A minibinder on the sheet of a PaaI family thioesterase

The surface covered by the binder was a stretch of β-sheet and its adjoining loops on a bacterial PaaI family thioesterase. It mixed aliphatic and aromatic side chains with acidic and basic ones. The binder, 63 residues long, met it with two helices and a small sheet of its own.

Target sequence: MSDMNDTTNPLVELFRASIGKKLEGAPPFTAWLDGRILSAGVGEIEMQFVVRPEMANPTGLLHGGVQAAIIDDVFGMTAATLGDEGFRISVDLHVNFIDKVKVGDTVTARAKVLRNGRRITYAVCELRDSFGNLVARGDTNQLKTTFVPDYQKQLKNDPA

Starting binder: MSEEIRELVEEMAGNRARYLGGVEKIVIEDFPEEKLVRYILYFKDGERTYSQTYSYRLLEESL

Folding the sequences together gives this model.
């Protein structure tokens, strides 16, 4: 029996092939964060980041703004795993800072889509330290647009 | 505000209210002169609120 409706999400497969590796071709900001994918699925990504000295506030702790940037960037990657055509824009971003992380430690972001509506995608993310302690929590509403980013055009030109 | 914008804001408020929990009431405020819309979540404790404001421009598909 063949599954005529089996939909392959080539970006999920690409992310899974990239597990543990430097992300090739990432935009400059994503490359600066320098995260590593630990797992990927439709509507779900887990990524790990090393807290570098340039990411620290004056007290040597991971800057809250960098935590928000990690969360927002991972939201974008998580939305991409949904396979829809078009780019999503975050119309809000809510972040709670819960605990501290020192330079030299790692943080793991786990994001997942909770609702994928017609026009709005709602996602959540937890940022945890190397001991599993919750460091920050974020959530976002993303608006689906008709803009087709270059990476989606490349997937069409190189079908999975 | 247009019906489309209202539907988006209602959906977004509902998403966050379900995630946060403990929300008793959702109120939507329209500011058509400023082209802004806001929702307010009122929590069951009667003391906390959460609000989020959006511009009409950001919510419109014709980017």
């Amino acid at each position: 029996m063949s599954d005529m409706n089996d939909t392959t999400n080539p970006l999920v497969e690409l992310f899974r092939a990239s597990i543990g590796k430097k992300l090739e071709g990432a935009p400059p900001f994503t490359a600066w964060l320098d995260g590593r994918i630990l797992s990927a699925g439709v509507g779900e990504i887990e990524m790990q980041f090393v807290v570098r000295p340039e990411m620290a506030n004056p007290t040597g702790l991971l800057h809250g703004g960098v935590q928000a940037a990690i969360i927002d960037d991972v939201f974008g990657m998580t939305a991409a795993t949904l396979g829809d055509e078009g780019f999503r824009i975050s119309v809000d971003l809510h972040v709670n800072f819960i605990d501290k992380v020192k330079v030299g430690d790692t943080v793991t972001a786990r994001a997942k889509v909770l609702r994928n509506g017609r026009r709005i995608t709602y996602a959540v993310c937890e940022l945890r330290d190397s001991f599993g302690n919750l460091v920050a929590r974020g959530d976002t509403n993303q608006l689906k647009t008709t803009f087709v980013p270059d990476y989606q055009k490349q997937l069409k030109n190189d079908p999975a | 505000m247009s019906e489309e914008i209202r539907e988006l804001v209602e959906e977004m408020a509902g998403n966050r209210a379900r995630y946060l929990g403990g929300v008793e009431k959702i109120v939507i405020e329209d500011f058509p002169e400023e082209k802004l819309v806001r929702y307010i979540l009122y929590f069951k404790d009667g003391e906390r609120t959460y609000s989020q404001t959006y511009s009409y421009r950001l919510l419109e598909e014709s980017l």

All structures were computed, and every effect reported here rested on a model's assessment of the interface rather than on measurement. At each step, substitutions were made in the parent sequence, meaning the best design up to then. Residues numbered up to 63 are the binder's, and all higher numbers are the target's.

The first step changed tyrosine 39 to lysine and glutamine 52 to histidine, both in the binder's sheet. If both were made, the model predicted, the binder would bind worse. Lys39 formed a salt bridge with target Asp92, which the tyrosine had only grazed. His52 still lay against Asp92 and added a hydrogen bond to the backbone of Val91. These apparent gains did not explain the loss, and the starting sequence remained the parent.

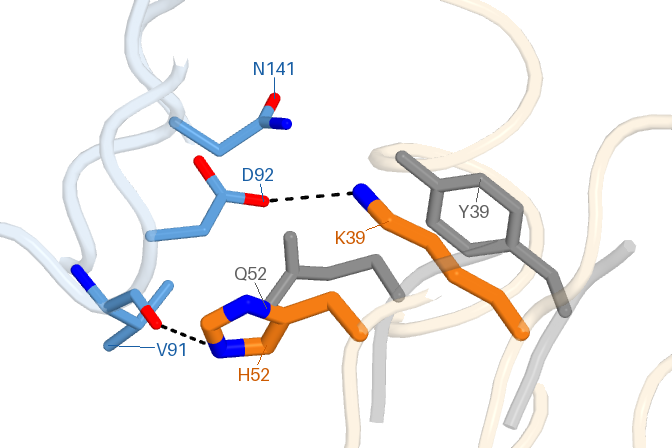
Glutamine 52 to histidine and tyrosine 39 to lysine near Val91 and Asp92, with old side chains gray, new ones orange and target residues blue. These views use one predicted model apiece and draw its polar contacts as dashes; only those that persist from model to model count as bonds in the text.

Changing methionine 12 to phenylalanine and leucine 58 to asparagine seemed to leave predicted affinity about where it was. In the first helix, Phe12 kept the methionine's contacts with Val91, Ile120 and Asn141, reached Leu143 and made a backbone hydrogen bond to Asn141. In the second, polar Asn58 lost the leucine's hold on Val91. A gain may have offset a loss, and the parent was retained.

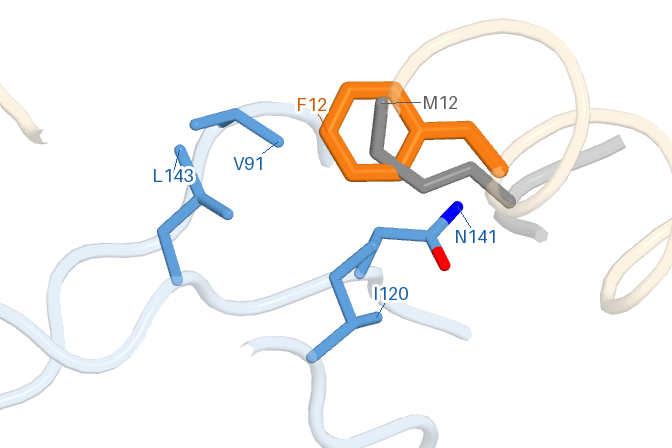
Methionine 12 to phenylalanine among Val91, Ile120, Asn141 and Leu143.

With glutamate 4 changed to phenylalanine and asparagine 15 to arginine, both in the first helix, the modelled binder held the target less firmly. Phe4 rested on Arg119 but could not replace the glutamate's salt bridge. Arg15 kept contact with Tyr122, lost the hydrogen bond to Asn141 and brought a positive charge up against target Arg115. Either substitution could have been responsible, and neither was kept.

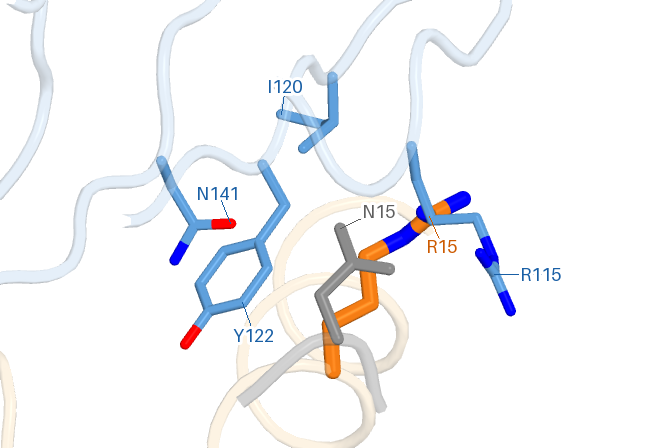
Asparagine 15 to arginine beside Arg115, Tyr122 and Asn141.

For leucine 8 to valine with leucine 59 to alanine, the computed result was weaker binding. Val8 still touched Arg119, Ile120 and Leu143, but Ala59 no longer reached Val91. Binder Tyr54 also lost its contact with Val91 and its hydrogen bond to Asp92. New contacts near Arg118 apparently did not make up for this loosening, and the pair was dropped.

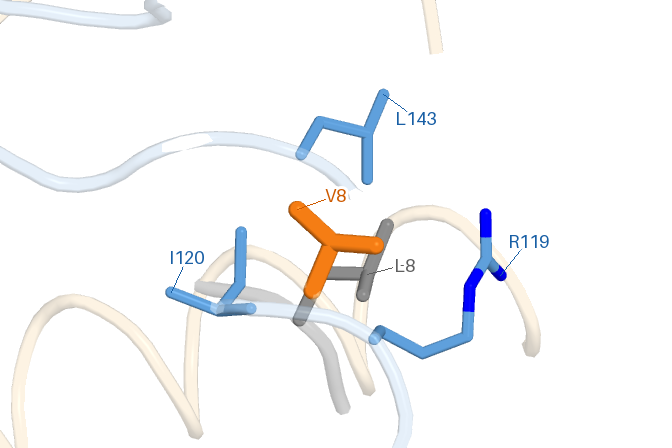
Leucine 8 to valine against Arg119, Ile120 and Leu143.

What asparagine 15 to glutamate did to predicted binding was weaken it. Glu15 lay against Arg115 and Tyr122, but formed no salt bridge and lacked the hydrogen bond to Asn141. Since arginine had also forfeited that bond, the site probably suited a short, neutral amide better than either charge. Asn15 stayed.

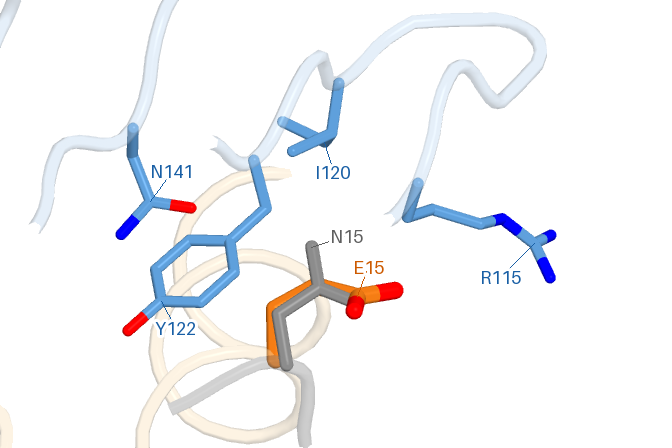
Asparagine 15 to glutamate near Arg115, Tyr122 and Asn141.

If arginine 16 was changed to isoleucine, the binder was expected to bind far worse. From the first helix, the arginine had bridged to both Asp92 and Asp139 while resting on Tyr122. The variant could not be placed on the target with confidence. A short, branched hydrocarbon presumably had neither the reach nor the charge for this acidic patch, and it was rejected.

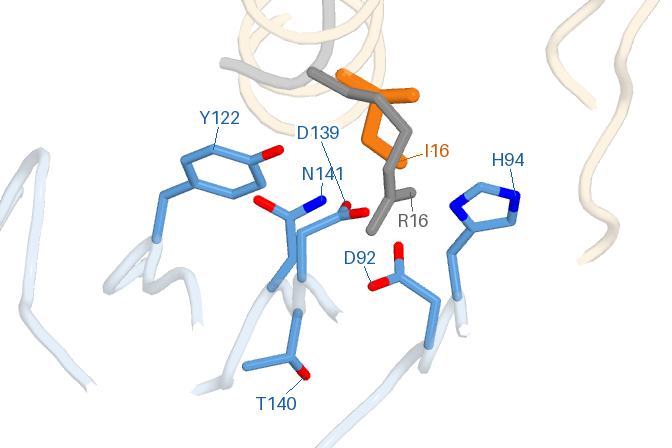
Arginine 16 to isoleucine near Asp92, His94, Tyr122 and Asp139.

It appeared that tyrosine 54 to glutamine, together with leucine 59 to glutamate, left predicted affinity lower. Gln54, in the third strand, still touched Asp92 and found a hydrogen bond to His94, but gave up the tyrosine's contact with Val91 and its bond to Asp92. Glu59 left Val91 as well, and binder Arg16 lost its bridge to Asp92. Polar replacements seemed ill suited to covering the valine, and the parent stood.

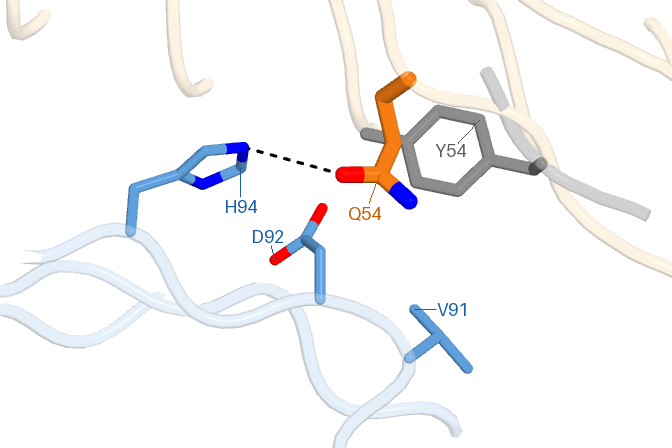
Tyrosine 54 to glutamine near Val91, Asp92 and His94, with the old binder laid onto the new pose.

With leucine 59 changed to tryptophan, the binder was predicted to hold the target less firmly. The indole still met Val91, but neighbouring Leu58 no longer did, and Gln52 moved off Asp92. Although several binder residues gained contacts with His94, the bulky ring may have disturbed the fit around the valine. Leucine was retained.

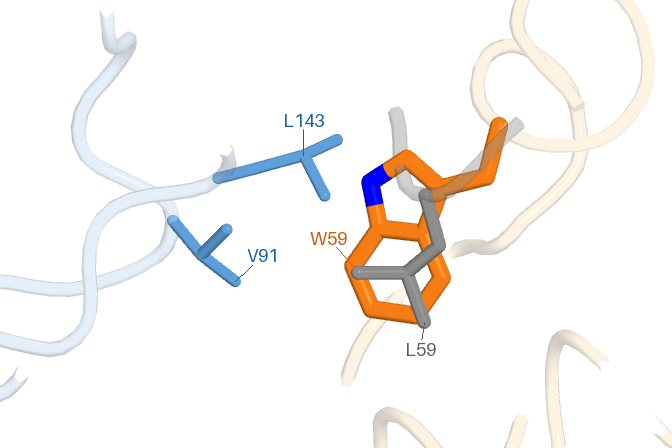
Leucine 59 to tryptophan beside Val91 and Leu143.

Computation for leucine 8 to tryptophan with arginine 16 to histidine gave weaker binding. Trp8 touched only Ile120, whereas leucine had also reached Arg119 and Leu143. His16 lay against His94, without either salt bridge or the contact with Tyr122. The result was consistent with a need for a long cation at 16, although the tryptophan may have shared the blame. Neither was adopted.

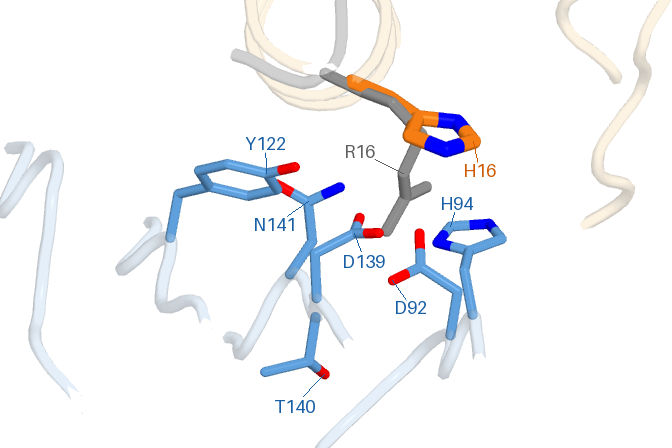
Arginine 16 to histidine near Asp92, His94, Tyr122 and Asp139.

The predicted effect of tyrosine 19 to tryptophan with glutamate 61 to serine was to leave binding much as it was. Trp19, in the first helix, covered the same Leu114, Tyr122, Val124 and Asp139, suggesting room for either ring. Ser61 surrendered a salt bridge to Arg119 and only brushed Ile89, Thr145 and Thr146, so that bridge was perhaps dispensable. The parent was unchanged.

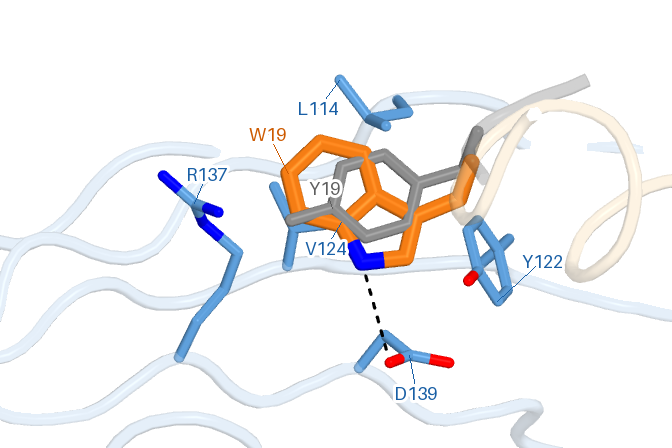
Tyrosine 19 to tryptophan over Leu114, Tyr122, Val124 and Asp139.

If methionine 12 became leucine and tyrosine 39 became tryptophan, the binder was predicted to bind worse. Leu12 kept Ile120 and Asn141, with a backbone hydrogen bond to the latter, but missed Val91. Trp39 made no lasting contact where tyrosine had made little. These small differences did not settle the cause, and both were discarded.

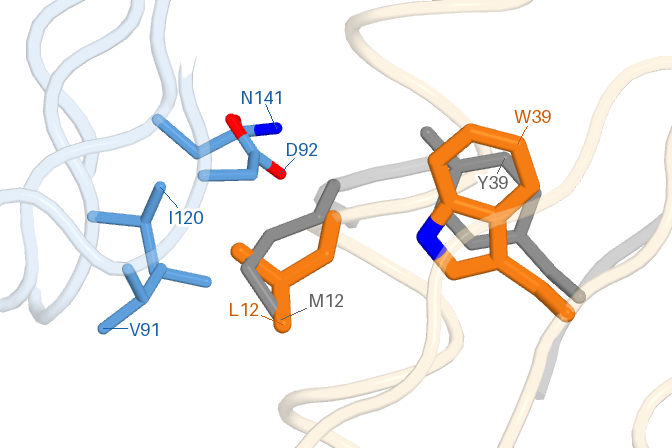
Methionine 12 to leucine and tyrosine 39 to tryptophan near Val91, Asp92, Ile120 and Asn141.

Changing leucine 8 to methionine and leucine 58 to methionine seemed to leave predicted affinity higher. Met8 kept Arg119 and Ile120 but not Leu143, and Met58 stayed on Val91. Binder Leu63 gained target Phe147, while Met12 lost Val91. Flexible, unbranched chains may have settled more easily onto the surface, though the contacts gave no clear explanation. This variant became the parent sequence.

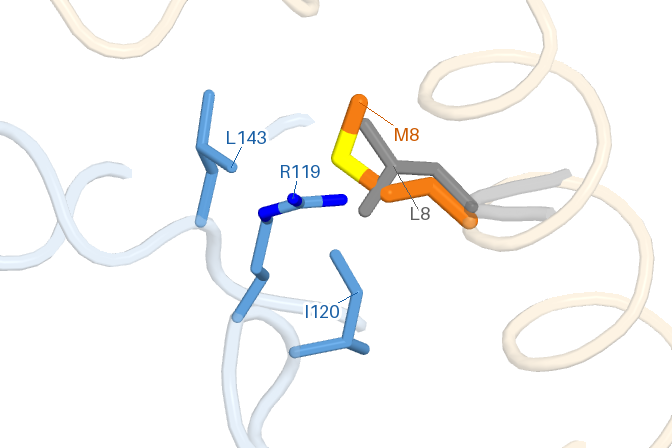
Leucine 8 to methionine beside Arg119, Ile120 and Leu143.

With methionine 8 changed to isoleucine and methionine 12 to leucine, the modelled binder held less firmly. Ile8 regained Leu143, Leu12 kept the methionine's partners, and binder Glu7 and Glu11 engaged Arg119, while Gln52 left Asp92. Added contacts thus did not ensure a better interface. Branching at these positions was a possible cause, and both methionines stayed.

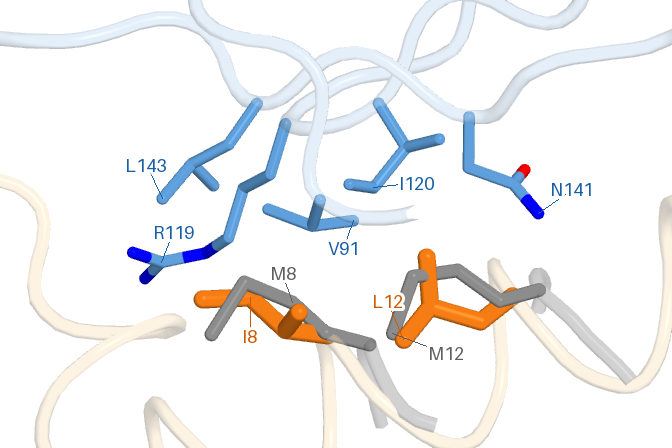
Methionine 8 to isoleucine and methionine 12 to leucine near Arg119, Ile120, Asn141 and Leu143.

Tyrosine 54 to phenylalanine with leucine 59 to glutamine was computed to give much weaker binding. No reliable arrangement of the complex emerged. Phenylalanine lacked the hydroxyl available for bonding to Asp92, and glutamine put a polar group where leucine had covered Val91. Their shares in the loss could not be separated, and the parent was kept.

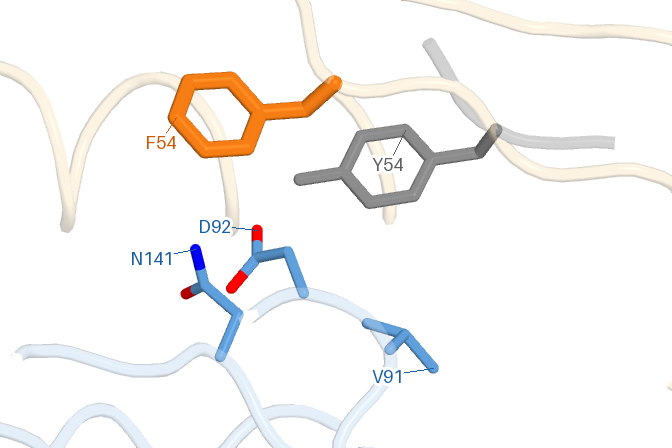
Tyrosine 54 to phenylalanine near Val91 and Asp92, with the variant laid onto the earlier design's pose.

What glutamate 61 to leucine and serine 62 to alanine did to predicted binding was strengthen it. At the end of the second helix, Leu61 traded a salt bridge with Arg119 and a backbone bond with Thr146 for contact with Ile89. Where serine had skimmed Thr146, Ala62 lay on Leu143 and bonded through its backbone to Arg119. Leu59 shifted from Val91 to Leu143, and Leu63 moved to Arg119. The more hydrophobic tail apparently seated better, and the pair entered the parent sequence.

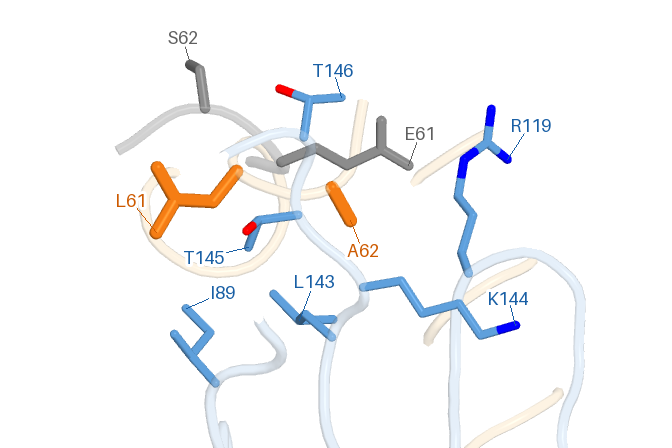
Glutamate 61 to leucine and serine 62 to alanine near Ile89, Arg119, Leu143 and Thr146.

If arginine 16 was changed to lysine and alanine 62 to methionine, the binder was expected to bind far worse. Lys16 kept the bridge to Asp139 but lost Asp92 and Tyr122. Met62 touched Thr145 instead of Arg119 and Leu143, and Leu59 and Leu63 lost their new partners. An amine may have been a poor stand-in for the broad guanidinium group, or methionine may have unseated the tail. Both were rejected.

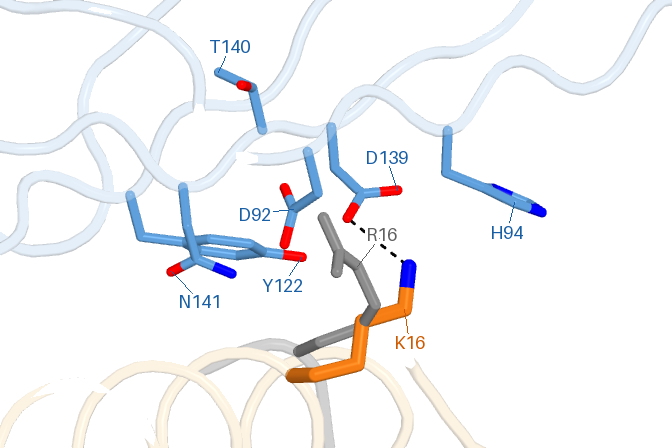
Arginine 16 to lysine near Asp92, Tyr122 and Asp139.

It appeared that tyrosine 50 to serine left predicted affinity higher. The tyrosine, in the third strand, had rested on His94, whereas serine made no persistent contact. Binder Arg16 and Gln52 now both hydrogen bonded to His94, although Arg16 gave up its bridge to Asp92. Leu61 exchanged Ile89 for a backbone bond with Thr146. Removing the ring probably opened the histidine to better partners, and the substitution was kept.

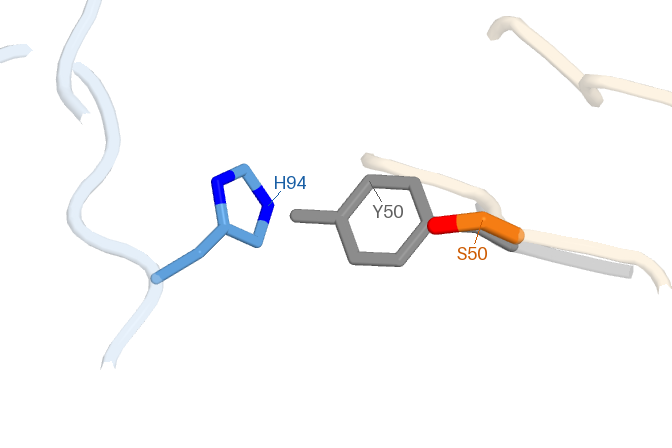
Tyrosine 50 to serine beside His94.

This variant was the best overall. It carried Met8, Ser50, Met58, Leu61 and Ala62, and its confidently modelled interface was predicted to be far better than the starting one.

Final binder: MSEEIREMVEEMAGNRARYLGGVEKIVIEDFPEEKLVRYILYFKDGERTSSQTYSYRMLELAL

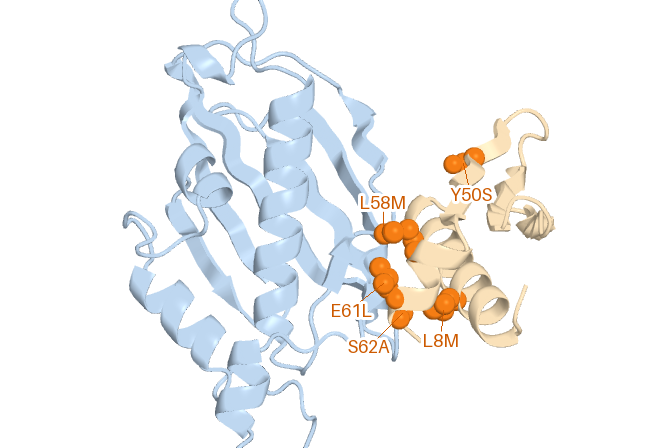
The final complex, with the target pale blue, the binder pale orange and side chains that differ from the start as orange spheres.

On this target, the predictions favored a first helix with arginine at 16, reaching Asp139, Tyr122 and His94, and a neutral asparagine at 15, bonded to Asn141. Methionines at 8 and 12 suited the surface around Ile120, and an aromatic ring at 19 suited Leu114, Tyr122 and Val124. In the binder's sheet, they favored tyrosine at 54 against Val91 and Asp92, glutamine at 52, and a small residue at 50 that left His94 accessible. The second helix did best with methionine at 58 on Val91, leucine at 59 and 61, and alanine at 62 against Leu143.

The predictions disfavored replacing Arg16, placing a charge at 15 and putting tryptophan at 59. With less certainty, because the substitutions came in pairs, they also argued against losing Tyr54, small or polar residues at 59, β-branched or very large residues at 8, and bulk at 62. A new salt bridge or an extra contact was not in itself a sign of better predicted binding.